Student: Which surface does this minibinder cover on its target, a Fis family transcriptional regulator from Burkholderia?

Target: MDQVRSLSLKHHLALAALDTGRGDIATIVILSNVLQLSVYLDVSGDLELFRRSEVALDECVARAGQGGPWMLTDDERTALKTLVVAHDRQLATVPTHRYLDALERAQRANTLDFRVPAHSQG

Starting binder: SKGLSKSEKEEVKEEILRRARRRFVELVAELFAEEYPILEELAKKFAQLMIDGREDGEGLSEEEKKYFKKEKKFAKKVWLQGL

Predicted structure:
């Protein structure tokens, strides 16, 4: 099956879970990963979307950490929906090797996987 | 936005990425502590080491390094599940 459709569905389902109070920490991780990848893949230079998405994720986490539900405000939902839709365009247009490179960069940053870069003499 | 130099735009992107990395590591530490409650205090210590980029666990005892390695594996599991 089409991996682009599968990823897009996963991202939209995560957003829907937060929109209905059914989210959790794993839901935030999915959307935070989308943000990271979208920044690595960005060519537009329109940084306001990324800033609003960052704030939305941080505020949702902060409220949940205070005992509130894993839910989004209307403004947070709008920001994260716009992010996910923008990422769908990246999924549809970015060459596979660039997407895989972005995944590797994010994985190394998030998991302390400091493997030697592929660019080595041989 | 409009009026930022290329250098300034890259700096903003780097700050967003730095915050996202910190968020990921902190969320992983919370999930790890839920999975291994006896390690909750260590999970916070490990998160700070991961945020600081201390992959070899400087300052940990040998036993603590075993659990630090476990949390790093758990972080990769969480990352892969979030893809």
């Amino acid at each position: 099956m089409d991996q682009v459709r599968s990823l897009s569905l996963k991202h939209h389902l995560a957003l829907a879970a937060l929109d209905t109070g059914r989210g959790d920490i794993a839901t935030i991780v999915i959307l935070s990963n989308v943000l990271q990848l979208s920044v690595y893949l960005d060519v537009s230079g329109d940084l306001e979307l990324f800033r609003r998405s960052e704030v939305a994720l941080d505020e949702c986490v902060a409220r949940a950490g205070q005992g509130g539900p894993w839910m989004l405000t209307d403004d947070e939902r709008t920001a994260l929906k716009t992010l996910v839709v923008a990422h769908d365009r990246q999924l549809a247009t970015v060459p596979t090797h660039r997407y895989l490179d972005a995944l590797e960069r994010a994985q190394r940053a998030n998991t302390l996987d400091f493997r030697v870069p592929a660019h080595s003499q041989g | 936005s409009k009026g930022l130099s290329k250098s300034e735009k890259e700096e903003v992107k780097e700050e967003i990425l730095r915050r996202a990395r910190r968020r990921f590591v902190e969320l992983v530490a919370e999930l790890f502590a839920e999975e291994y409650p006896i390690l909750e205090e260590l999970a916070k210590k490990f998160a700070q080491l991961m945020i600081d980029g201390r992959e070899d666990g400087e300052g940990l005892s040998e036993e603590e390094k075993k659990y630090f390695k476990k949390e790093k594996k758990f972080a990769k599991k969480v990352w892969l599940q979030g893809l």

Tutor: It covers a mostly helical surface. Binder helix 1 follows a hydrophobic track from target Ile25 to Leu47, bordered by acidic Glu54 and Asp58. Helix 3 reaches target Lys10, Asn33 and Gln107. Every gain, loss or tie we discuss is computed rather than measured, as are the structures.

Student: What does L17D/E55W do to the binder?

Tutor: Computed binding goes down sharply against the parent, meaning the best design so far. In helix 1, Leu17 rested on target Gln36, Val39 and Tyr40, while loop residue Glu55 met target Leu112 and Phe114. The mutant cannot be placed reliably. Burying aspartate's charge may be costly, though tryptophan could also contribute.

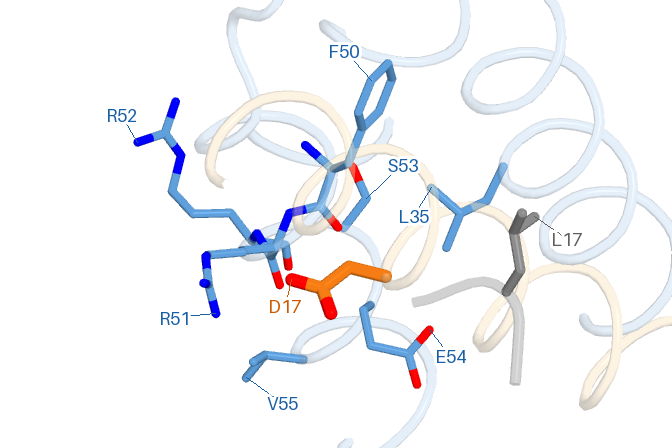
L17D overlaid on the parent's pose, with the old side chain gray, the new one orange, and target residues including Leu35, Phe50 and Glu54 blue. The close-ups each come from a single predicted structure, whose polar contacts are dashed; only those that persist from model to model count as bonds in the text.

Student: How about I16E/R23S/G82V?

Tutor: It scores far below the parent, with no dependable pose. Glutamate puts charge where Ile16 touched target Leu35 and Phe50. Serine cannot reproduce Arg23's salt bridges to target Glu54 and Asp58, and valine adds bulk at the end of helix 3. Any of these could hurt.

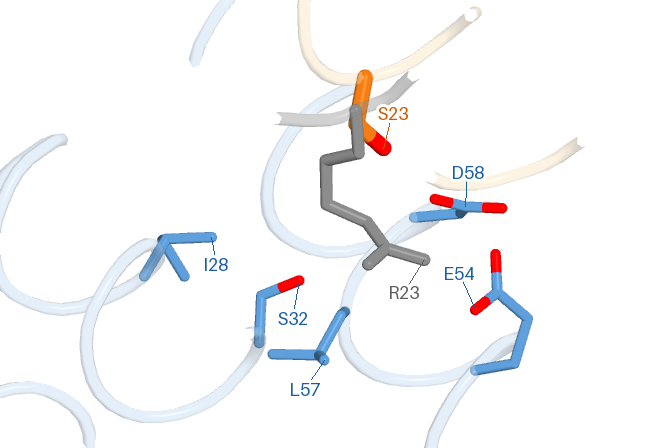
R23S overlaid on the parent's pose, near target Ser32, Glu54 and Asp58.

Student: And L27K/L83Y?

Tutor: The modelled interaction gets much weaker, and its geometry is uncertain. Binder Leu27 sat among target Ile25, Ile28, Val29 and Val61, probably a poor home for charged lysine. Terminal Leu83 bonded to target Lys10 through its backbone, so tyrosine's effect is harder to judge.

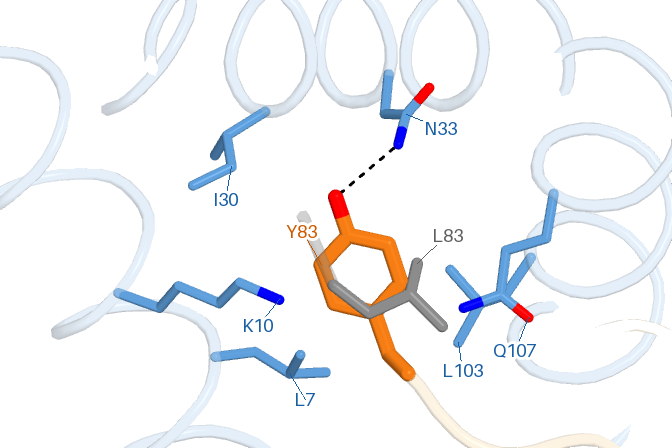
L83Y with target Lys10, Asn33 and Leu103.

Student: What happens with K72R/L80F?

Tutor: It underperforms heavily in silico, without a convincing placement. In helix 3, Lys72 leaned on target Leu112, and Leu80 only grazed target Gln107. Those contacts do not explain so large a drop.

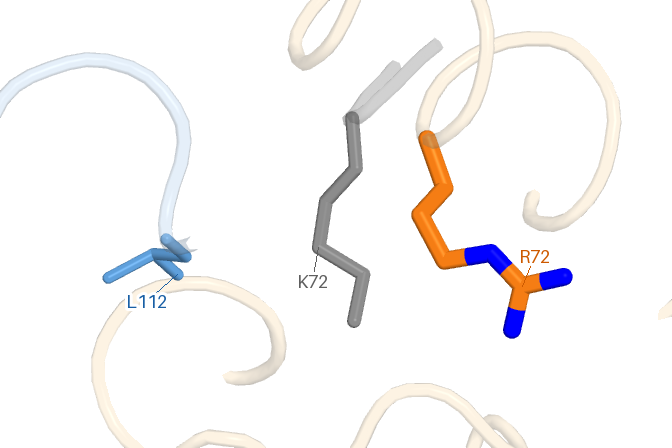
K72R superimposed on the parent's pose, beside target Leu112.

Student: What about A20Y/R23K/G82Y?

Tutor: Computed binding falls steeply, and no trustworthy pose emerges. Binder Ala20 touched target Gln36 and binder Gly82 skimmed target Val29, so tyrosines may crowd both sites. Lysine keeps Arg23's charge but perhaps not its hydrogen bond to target Ser32.

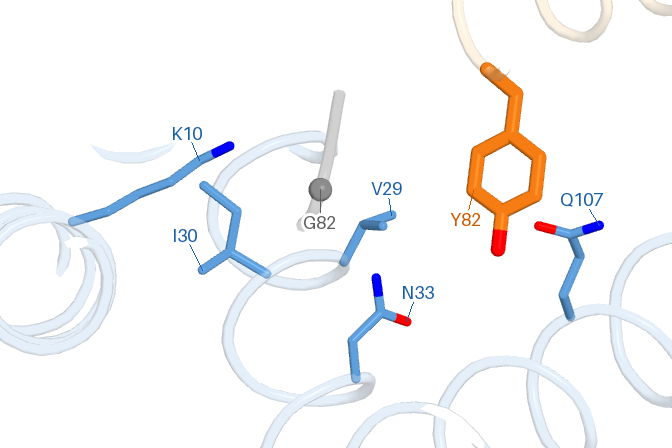
G82Y overlaid on the parent's pose, near target Val29, Ile30 and Asn33.

Student: How does K13T/R21Y/G82V fare?

Tutor: It scores well below the parent, its placement unresolved. Binder Lys13 formed a salt bridge with target Asp42, and binder Arg21 hydrogen-bonded to target Ala109's backbone. Losing these basic side chains may matter, as may valine's bulk.

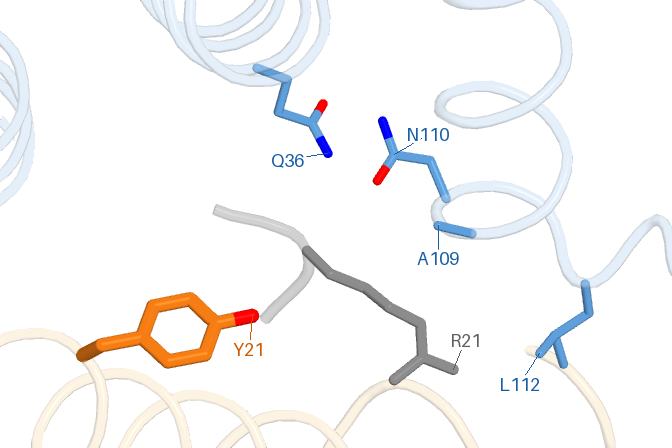
R21Y superimposed on the parent's pose, near target Gln36, Ala109 and Asn110.

Student: And F24H/Q81V?

Tutor: The modelled interaction gets weaker. Binder Phe24 lay against target Val29 and Asn110; histidine keeps the latter and hydrogen-bonds to target Asn33. Position 81's backbone bond moves from target Lys10 to Asn33. Despite new contacts elsewhere, binder Trp79 loses packing against target Ala106 and Gln107, which may contribute.

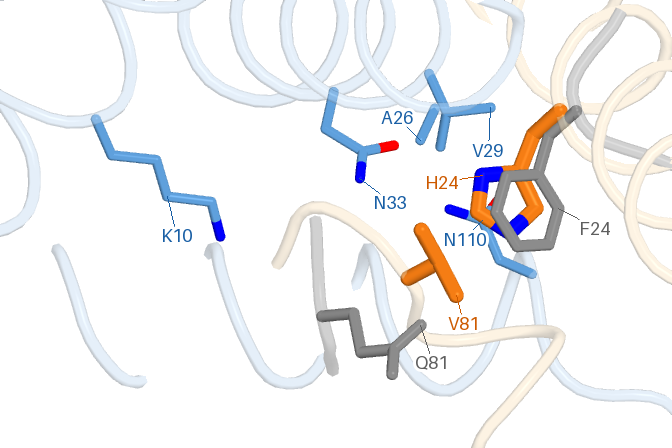
F24H/Q81V with target Lys10, Val29, Asn33 and Asn110.

Student: What does F24G/E55L/L83Q do?

Tutor: Computed binding goes far down, leaving no reliable pose. Glycine removes the ring that met target Val29 and may loosen helix 1, but its effect cannot be separated from the two loop substitutions.

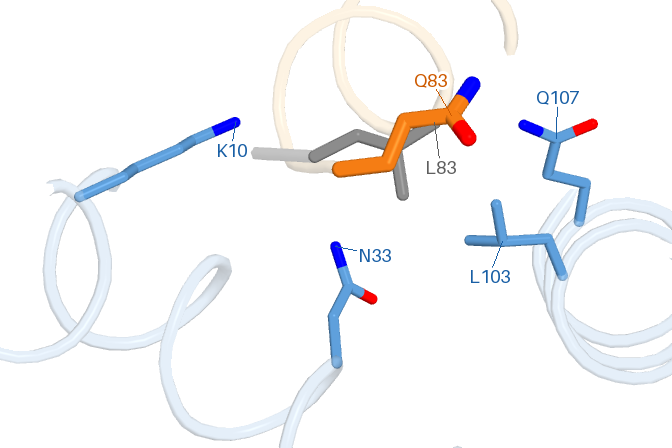
L83Q with target Lys10, Asn33 and Leu103.

Student: How about F68M/G82Y?

Tutor: It underperforms by a wide margin in silico. Binder position 68 has no persistent target contact either way. Tyr82 now presses on target Ala26, Val29 and Ile30, while binder Val78 loses target Val29. Tyrosine may displace helix 3, or methionine may disturb the binder's fold.

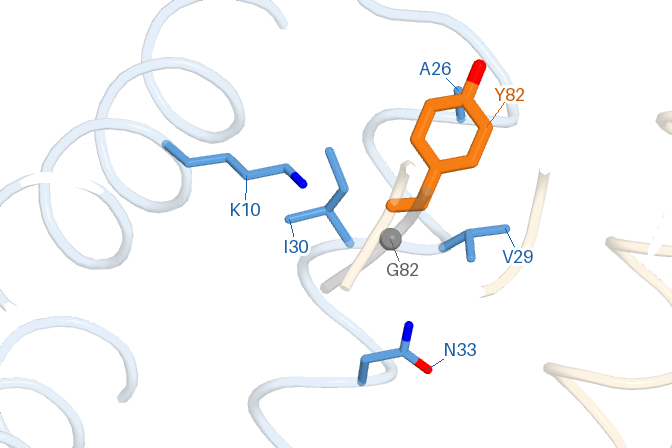
G82Y with target Ala26, Val29 and Ile30.

Student: And L27F/L31F?

Tutor: This mutant scores far below the parent and cannot be positioned with confidence. Both helix 1 leucines touched target Ile25. Phenylalanine is also hydrophobic, so size or shape is the likelier problem.

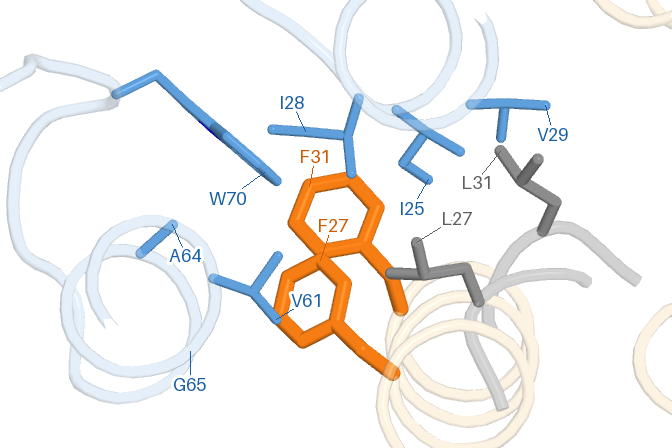
L27F/L31F with target Ile25, Ile28, Val61 and Trp70.

Student: What happens with V12F/F24N/E55L?

Tutor: Computed binding is about unchanged, so the parent stays. Phe12 keeps valine's contacts with target Leu47 and Arg51, and Leu55 still meets target Leu112. Asn24 gives up target Val29 but hydrogen-bonds to target Ser32, Gln36 and Asn110, suggesting that polar bonds can compensate for the ring.

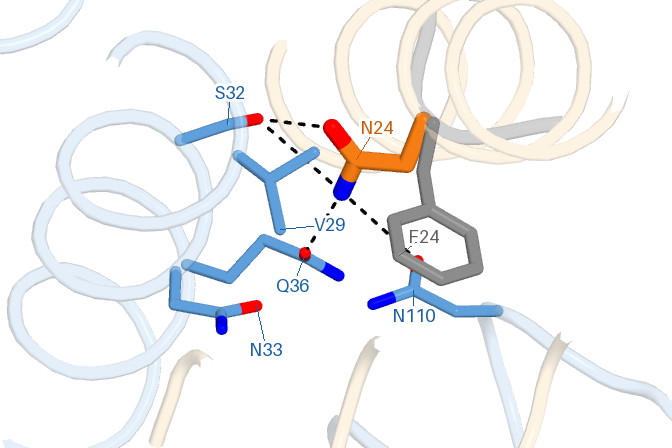
F24N with target Ser32, Gln36 and Asn110.

Student: What about A20L/Q81D?

Tutor: The modelled interaction gets much stronger, and this becomes the parent. Where Ala20 reached only target Gln36, leucine also meets target Ser32 and Leu35, plausibly filling spare room. Asp81 keeps the backbone bond to target Lys10 and brings a complementary charge. Binder Trp79 also gains a hydrogen bond to target Asn33. Neither substitution can take sole credit.

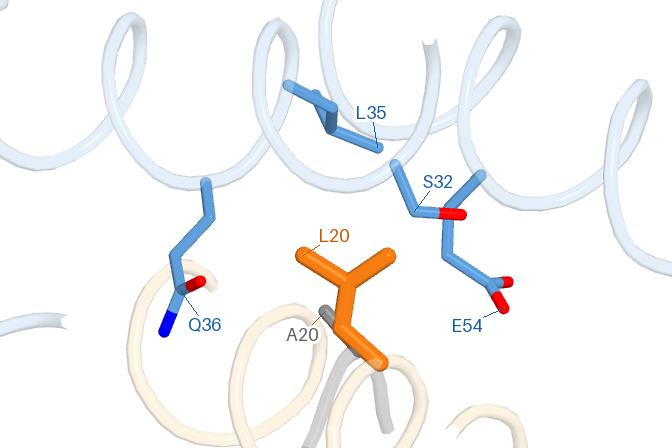
A20L with target Ser32, Leu35 and Gln36.

Student: How does V12K/V25Y fare?

Tutor: It scores above the parent, and both substitutions carry forward. Lys12 touches target Leu47, as valine did. Further along helix 1, Val25 merely brushed target Leu112, whereas tyrosine hydrogen-bonds to target Asn110's backbone. Binder Arg21 adds bonds to target Asn110 and Thr111, so this polar network may explain the gain.

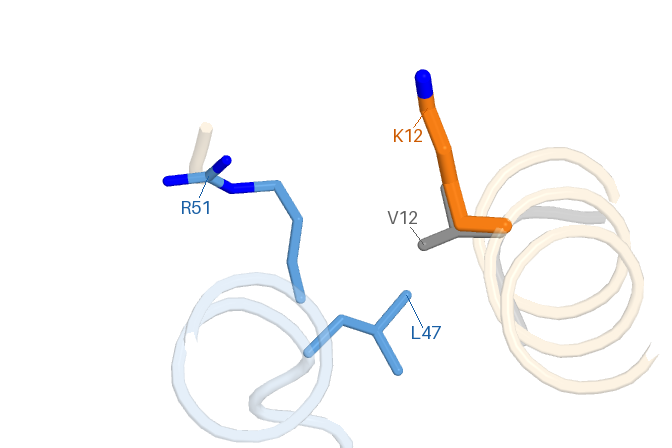
V12K with target Leu47 and Arg51.

Student: And L17M/L83I?

Tutor: It ties, roughly, in silico, and neither is kept. Met17 covers target Gln36, Val39 and Tyr40, and Ile83 meets target Lys10, Asn33 and Leu103, just as the leucines did. Similar hydrophobic side chains seem tolerated.

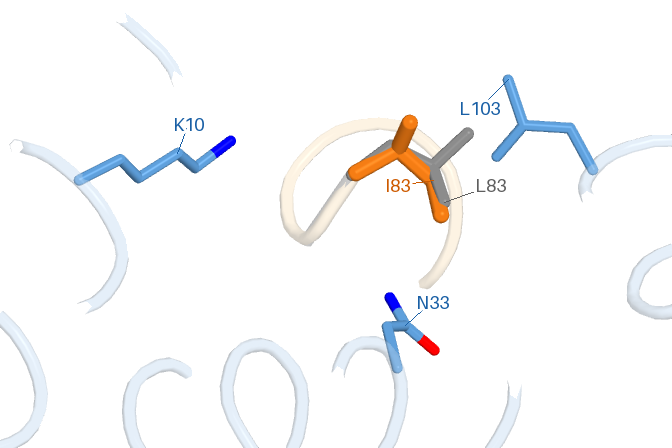
L83I with target Lys10, Asn33 and Leu103.

Student: What does E30I/L31H do?

Tutor: Computed binding drops sharply. Binder position 30 shifts from target Ile25 to Gly65 and Trp70, while the more polar His31 stays against target Ile25. Binder Arg23 loses its bond to target Ser32 and its packing against target Leu57, so helix 1 may sit less well.

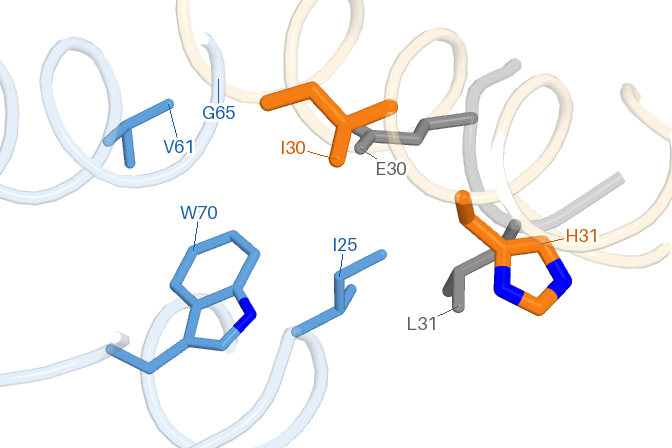
E30I/L31H with target Ile25, Gly65 and Trp70.

Student: How about L20N/I38E/F74L?

Tutor: It outperforms the parent in silico and replaces it. Asn20 gives up leucine's contacts with target Leu35 and Gln36 but hydrogen-bonds to target Ser32's backbone, while binder Ile16 picks up target Leu35. That exchange may help. Binder positions 38, in a loop, and 74, in helix 3, make no lasting target contact before or after, but could act through the fold.

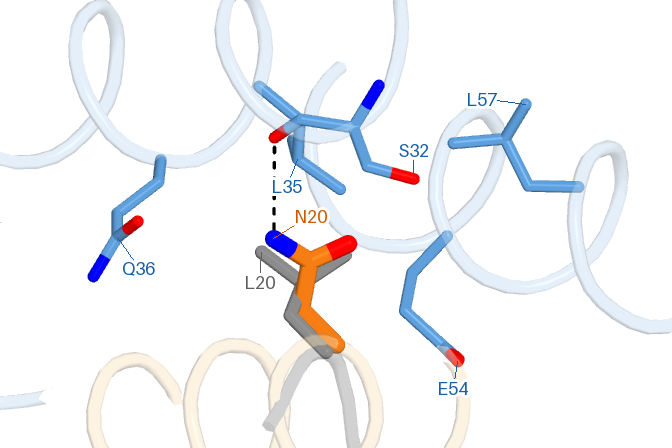
L20N with target Ser32, Leu35 and Gln36.

Student: Which design comes out best overall?

Tutor: That mutant, which scores far above the start in predicted binding and carries V12K/A20N/V25Y/I38E/F74L/Q81D.

Final binder: SKGLSKSEKEEKKEEILRRNRRRFYELVAELFAEEYPELEELAKKFAQLMIDGREDGEGLSEEEKKYFKKEKKLAKKVWLDGL

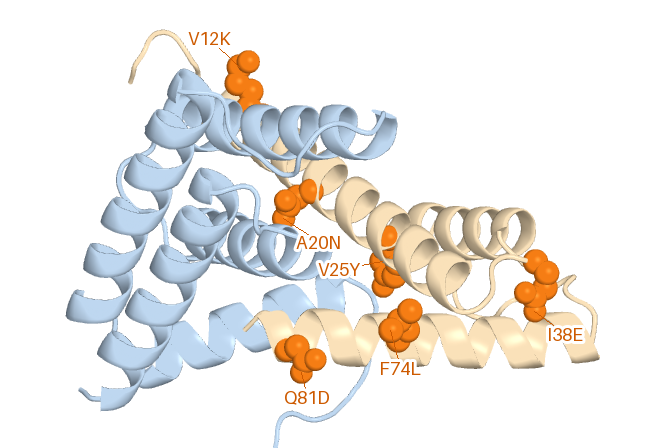
The final complex, with the target pale blue, the binder pale orange and side chains that differ from the start as orange spheres.

Student: So what does this target want from a binder?

Tutor: The predictions favor aliphatic side chains along helix 1: Ile16 against target Leu35 and Phe50, leucine or methionine at 17 against target Val39 and Tyr40, and leucines at 27 and 31 around target Ile25. Binder Arg23 pairs with target Glu54 and Asp58, binder Trp79 packs against target Ala106 and Gln107, and the backbone at 81 and 83 holds target Lys10.

They also favor asparagine or leucine at binder position 20, tyrosine at 25 and aspartate at 81, though each arrived with other substitutions. With the same caveat, they argue against charge at 16, 17 or 27, rings at 27 and 31, and replacing Arg23 or putting valine or tyrosine in place of Gly82.